# Shaping a minibinder for a chitin-binding type-3 domain protein

The target, a chitin-binding type-3 domain-containing protein from Pseudoroseomonas aestuarii, or possibly one domain of it: MSNGWQPISTAYRTGHWINARWPGPDGVLVEGRCHWSTDCAGGGWTTDPNGTEAGQVCPVDWRPAERTPNSDWIEAGKRMEG

The starting binder, 88 residues long: PLPVKYIYPQPKGSEEAFELPIRRKSDSAVLIEVDGNNYLFDFDKKTAKVYLRIAKDEYEFVGTYKVYKLMDGVYMVVFNGNRLFIEA

Predicted structure:
Amino acid sequence: MSNGWQPISTAYRTGHWINARWPGPDGVLVEGRCHWSTDCAGGGWTTDPNGTEAGQVCPVDWRPAERTPNSDWIEAGKRMEG
Amino acid sequence: PLPVKYIYPQPKGSEEAFELPIRRKSDSAVLIEVDGNNYLFDFDKKTAKVYLRIAKDEYEFVGTYKVYKLMDGVYMVVFNGNRLFIEA
Repeated sequence: MSNGWQPISTAYRTGHWINARWPGPDGVLVEGRCHWSTDCAGGGWTTDPNGTEAGQVCPVDWRPAERTPNSDWIEAGKRMEG
Repeated sequence: PLPVKYIYPQPKGSEEAFELPIRRKSDSAVLIEVDGNNYLFDFDKKTAKVYLRIAKDEYEFVGTYKVYKLMDGVYMVVFNGNRLFIEA
């Protein structure tokens, strides 16, 4: 149910990978993975795993990346934390 | 040291955790962006030393945090109210 595209303004800026779409050089939307990085001046979305401006993109929308821990990890974490 | 393969923050208020890109200084020391700041986490099996990156190649020690073992190959640290899951 969360597989629809959402405006980029709603994306978490925690540095994790998201799927996003941005205009390419010809104006056609390119889909890829990017993450928020404060190593881009003033903060920015980048495809570079190291968070540099070399991979900076300006996405218009996003959706969650596919790789996430299952609920067993989250429940174990809640129990362990206390 | 605890070698890190993947790290997944669960942000405050989220029911899900999400994969971070691997930004590493060593097998067990990874740079993690949390709440708009970049932190170097130097993981051991029982503790993590955490440093705030204040500039390129300049770090300020923040503290030592407990590493919880959740199951084989899965660990967790709690930092600023975020659960950070570590797959080792």

The site spans the target's loops around H16, D39, N50 and R67, strand residues R33 and H35, and a helix bearing W73. The binder meets the H16 region with a loop, and the helix with its strands.

Each step makes one swap in the parent, the best design so far. All structures and binding effects are computed rather than measured, and could be mistaken.

## The target loops around H16 and D39

What does L20→F, in a binder loop, do to affinity for the target?

Result: It raises predicted affinity. Leucine touches only target H16, while phenylalanine also reaches G15. Glycine has no side chain, so a broad ring plausibly lies well against its exposed backbone. Binder R83 loses contact with target G77, but F20 is carried forward.

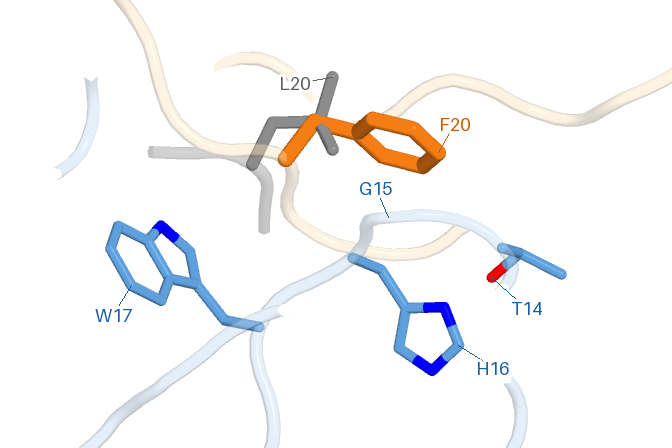
L20→F beside target T14 to W17, with the old side chain gray, the new one orange and target residues blue. In every panel, a dashed line is a polar contact in that particular model; only those that persist from model to model count as bonds in the text.

Where does N38→H, on the binder's fourth strand, land relative to the parent?

Result: Far above it in predicted binding. Asparagine has no stable partner, whereas histidine rests against target D39 and hydrogen bonds to it. Binder E33 also gains hydrogen bonds to target S37 and the T38 backbone, so the benefit may come from securing this whole patch. H38 joins F20 in the parent.

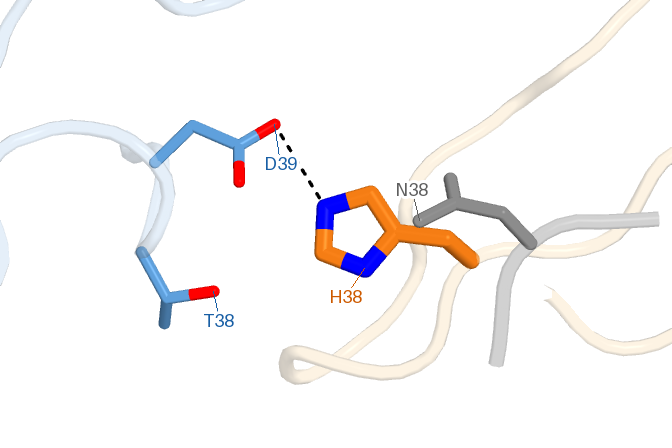
N38→H with target T38 and D39.

What does E33→R, on the binder's third strand, do to the interaction?

Result: It loosens the modelled interaction. Glutamate's hydrogen bonds to target S37 and T38 give way to glancing contacts. Binder D35 also lets go of target T14, and binder H38 loses its hydrogen bond to D39. A positive charge looks attractive near target D39, but a short hydrogen-bond acceptor apparently fits better. E33 stays.

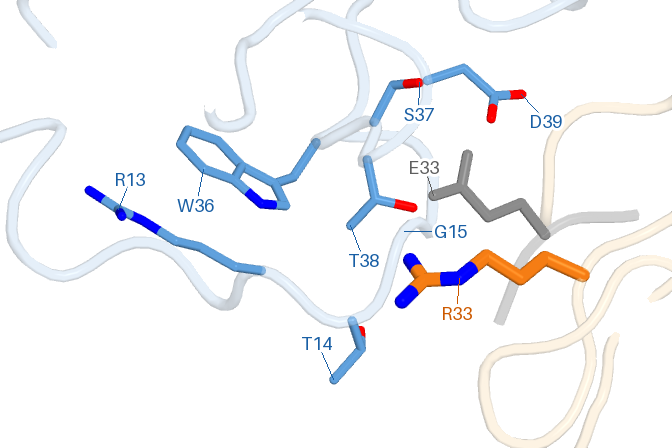
E33→R among target R13 to G15 and W36 to D39.

## The target helix and the salt bridges

How does M71→A, on the binder's seventh strand, affect affinity?

Result: It sharply lowers predicted affinity. Methionine lies against W73 on the target helix, and alanine makes no lasting contact. The binder shifts, its Y6 and Y8 leaving target R67 and its E33 losing the hydrogen bond to S37. A long, flexible, nonpolar side chain on the tryptophan ring probably helps seat the whole binder. M71 stays.

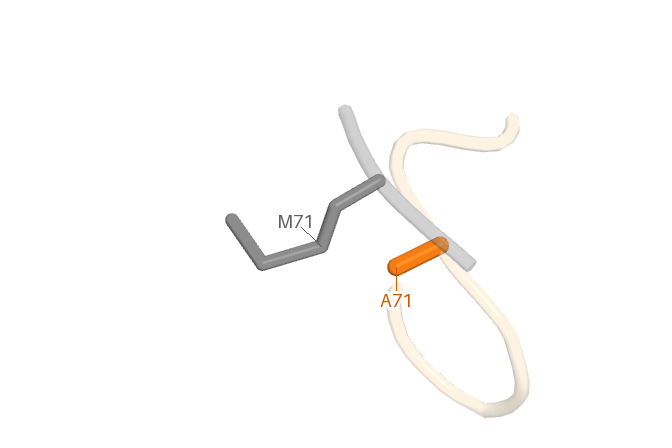
M71→A, with the old binder superimposed on the new pose.

Where does R23→I, on the binder's second strand, fall against the parent?

Result: Far below it, by prediction. Arginine forms a salt bridge with target D39 and a hydrogen bond to the N50 backbone; isoleucine merely touches N50. Elsewhere, binder E15 loses a salt bridge to target K78, and binder D35 its backbone bond to T14. A branched hydrocarbon seems poorly suited to this polar patch, and R23 remains.

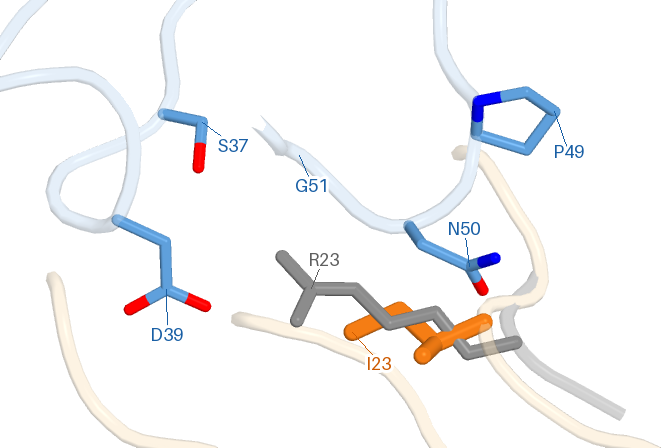
R23→I near target S37, D39 and N50.

Can you say what E19→K, in a binder loop, does to the interaction?

Result: It greatly loosens the computed interaction. Both residues lie against target W17 and share a backbone hydrogen bond with it, but only glutamate pairs with target R33. Losing that charge pair is the likely cost, alongside lost contacts from binder Y6 to target R67 and binder E33 to target S37. The parent keeps E19.

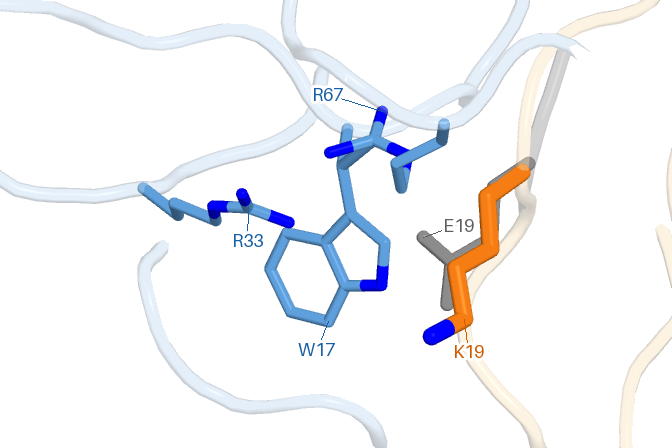
E19→K with target W17, R33 and R67.

## The binder loop from position 18 to 21

What happens to affinity with F20→I?

Result: Predicted affinity drops steeply. In this parent the ring covers target T14, G15 and H16, while isoleucine reaches only H16. Binder E33 also loses bonds to target S37 and the T38 backbone. Together with the earlier leucine, this suggests that being hydrophobic is not enough, and that the ring's flat breadth matters. F20 stays.

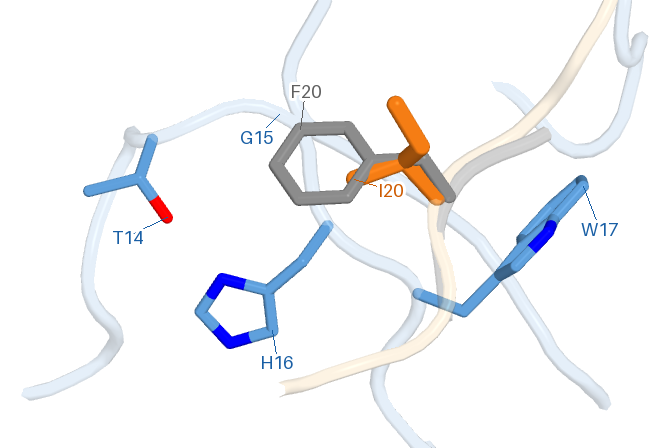
F20→I beside target T14, G15, H16 and W17.

Where does F18→L land relative to the parent?

Result: On par in predicted binding. Leucine touches target H16 just as phenylalanine does, and the loss of binder E15's salt bridge to target K78 carries no evident penalty. A nonpolar contact seems sufficient here, with or without a ring. With nothing gained, F18 remains.

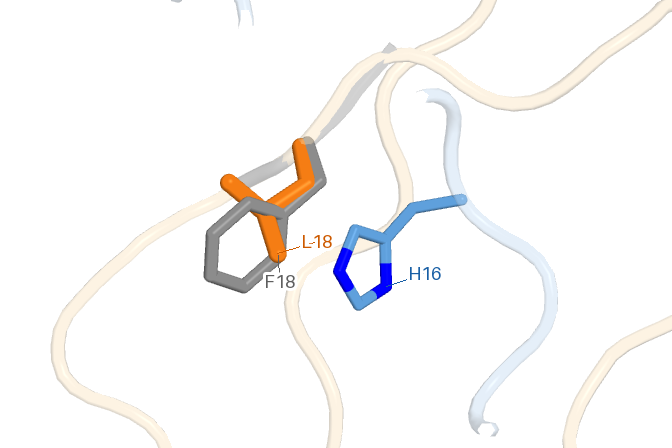
F18→L next to target H16.

What does F20→N do to the interaction?

Result: It is predicted to loosen it greatly. The variant cannot be placed reliably on the target, so its contacts are unknown. Presumably a small polar amide cannot replace the ring's coverage of target T14 to H16. The parent is unchanged.

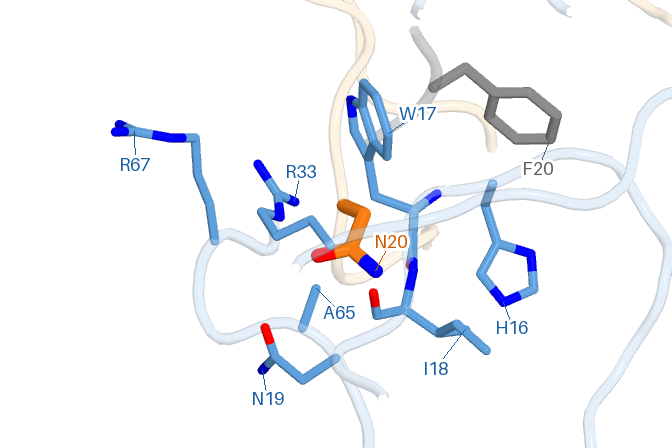
F20→N overlaid on the parent's pose, with target residues including H16, W17 and R33.

Can you tell what P21→K does to affinity?

Result: It lowers expected affinity by a wide margin. Proline nestles among target W17, H35 and P49, whereas the lysine variant has no dependable bound arrangement. Proline's compact ring restricts the backbone, so it may both shape the loop and fill a space unsuited to a long, charged chain. P21 stays.

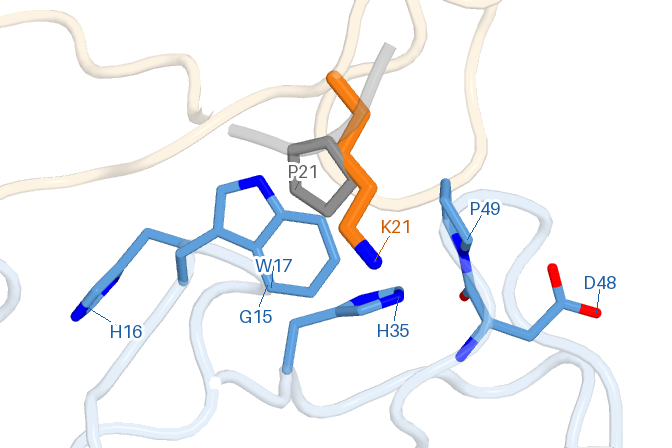
P21→K overlaid on the parent's pose, near target W17, H35 and P49.

## The binder's first and second strands

Where does P9→I, on the first strand, stand against the parent?

Result: Above it in predicted binding. Neither residue keeps contact with the target, so contacts do not explain the gain. Isoleucine generally suits strands better than proline and might steady the segment carrying binder Y8 and Q10. I9 joins F20 and H38 in the parent.

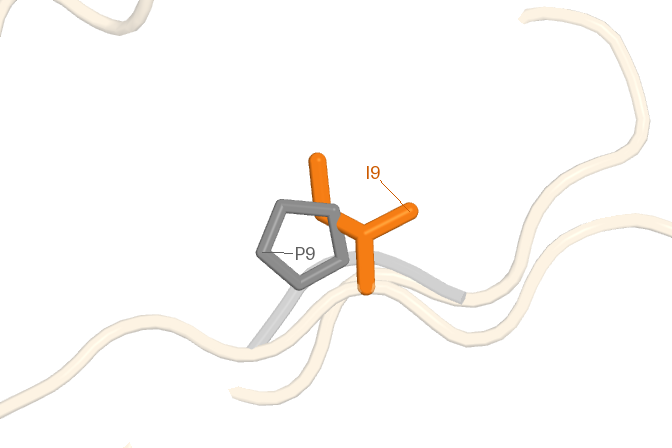
P9→I, with no target residue near enough to show.

What does R23→H do to the interaction?

Result: Nothing notable; the modelled interaction holds. Histidine still touches target N50 but gives up the D39 salt bridge and the hydrogen bonds to S37 and the N50 backbone. Those bonds therefore look dispensable in this parent. Isoleucine keeps the same N50 contact yet fares far worse, perhaps through polarity or shape, though its parent differs too. R23 is retained.

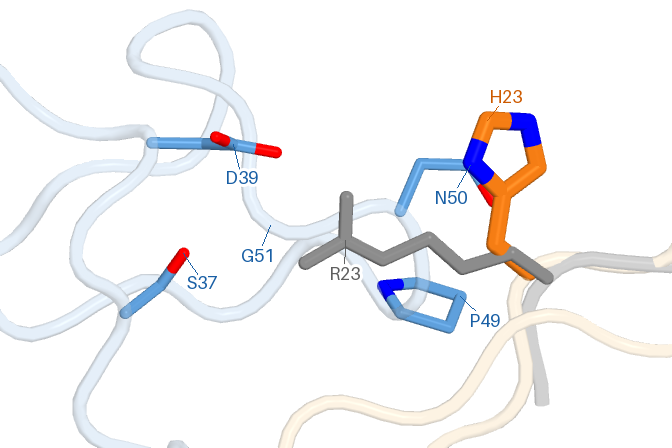
R23→H near target S37, D39 and N50.

How does Q10→F change affinity?

Result: It lowers predicted affinity. Both side chains touch target I74, so the ring finds no new partner, while binder R83 loses its contacts with target G77 and K78. The extra bulk may disturb how the binder meets the helix. Q10 stays.

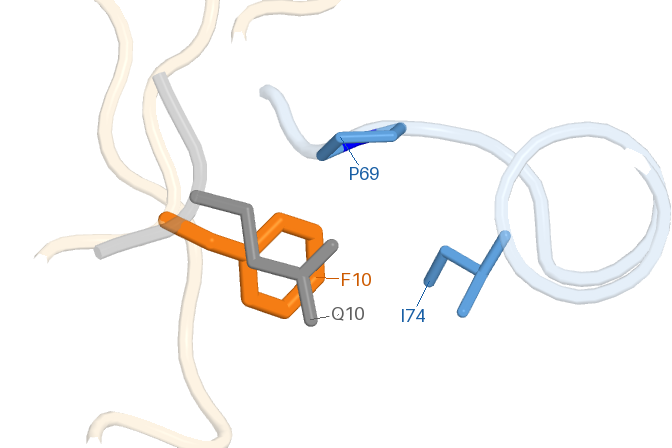
Q10→F with target P69 and I74.

## Acidic residues in the binder's loops

Where does E19→K land now that the parent carries I9?

Result: Below the parent, by prediction. Here glutamate bridges to both R33 and R67 of the target. Lysine keeps the W17 contacts but loses those bridges and sets a positive charge beside target R33; binder Y6 again leaves R67. The same direction in both parents supports a preference for negative charge. E19 stays.

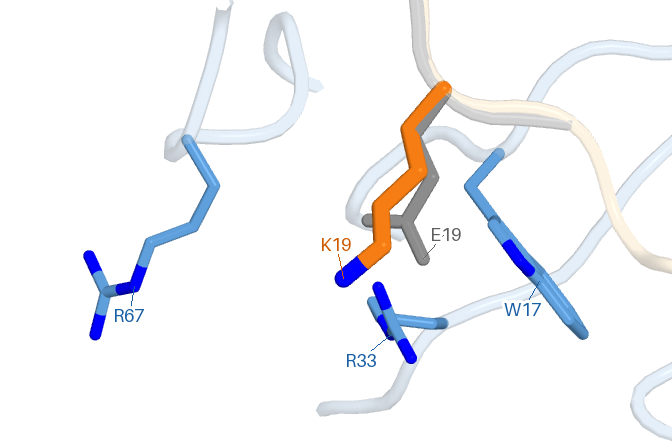
E19→K beside target W17, R33 and R67.

What does E15→D do to the interaction?

Result: The computed interaction holds about steady. Either acid only grazes target I74, so shortening the side chain probably costs little at this edge of the site. The parent keeps E15.

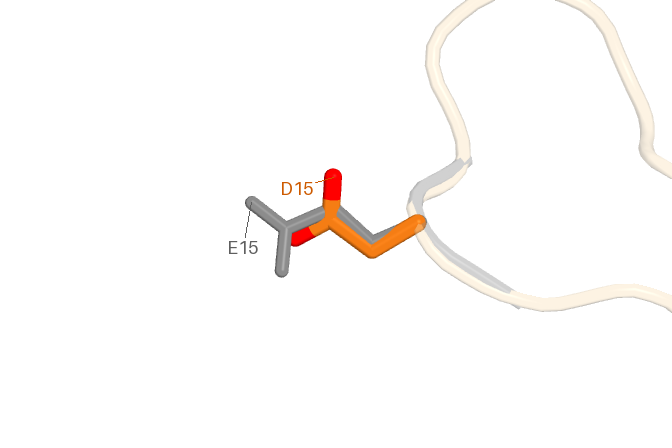
E15→D, with no target residue close enough to draw.

What does D35→E do to affinity?

Result: It leaves predicted affinity essentially unchanged. Both residues rest against target T14 and bond to it backbone to backbone, which probably explains why the added length matters little. D35 remains.

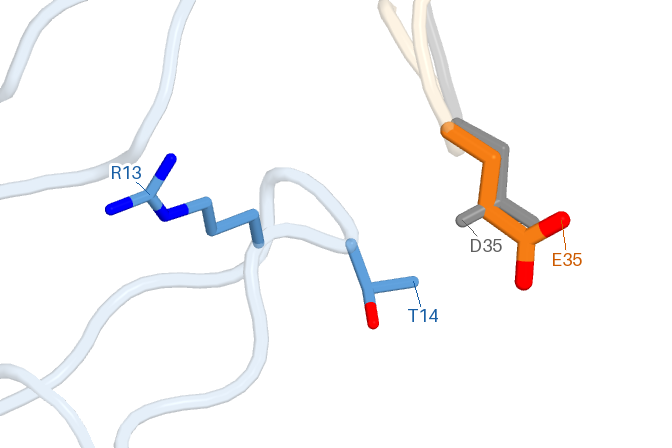
D35→E with target R13 and T14.

## The whole interface

The best design carries P9→I + L20→F + N38→H. It is predicted to bind far better than the start, with a confidently modelled interface.

Its sequence: PLPVKYIYIQPKGSEEAFEFPIRRKSDSAVLIEVDGNHYLFDFDKKTAKVYLRIAKDEYEFVGTYKVYKLMDGVYMVVFNGNRLFIEA

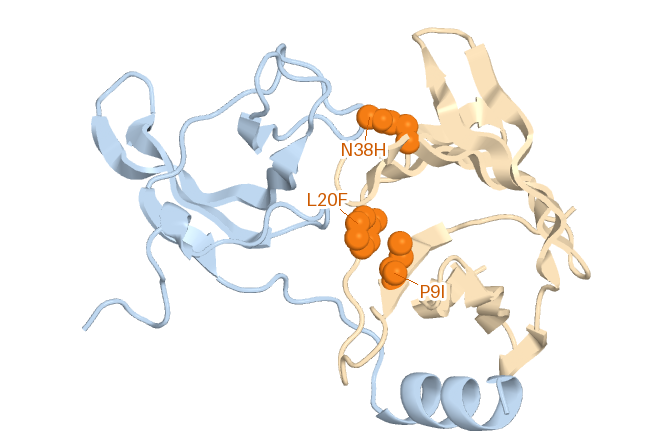
The final complex, with the target pale blue, the binder pale orange and the side chains of P9→I + L20→F + N38→H as orange spheres.

What, then, does this target want? Along target T14 to W17, the predictions favor a binder loop with an acid at 19 facing target R33 and R67, an aromatic ring at 20, and proline at 21. Around target S37 to D39, they favor polar partners on the binder: histidine at 38, glutamate at 33, and arginine or histidine at 23. They also favor methionine at binder 71 against target W73, and isoleucine over proline at 9, which makes no steady contact. Binder positions 15, 18 and 35 tolerate the conservative swaps tried.

The predictions argue against lysine at 19 or 21, isoleucine or asparagine at 20, isoleucine at 23, arginine at 33, phenylalanine at 10, and trimming 71 to alanine.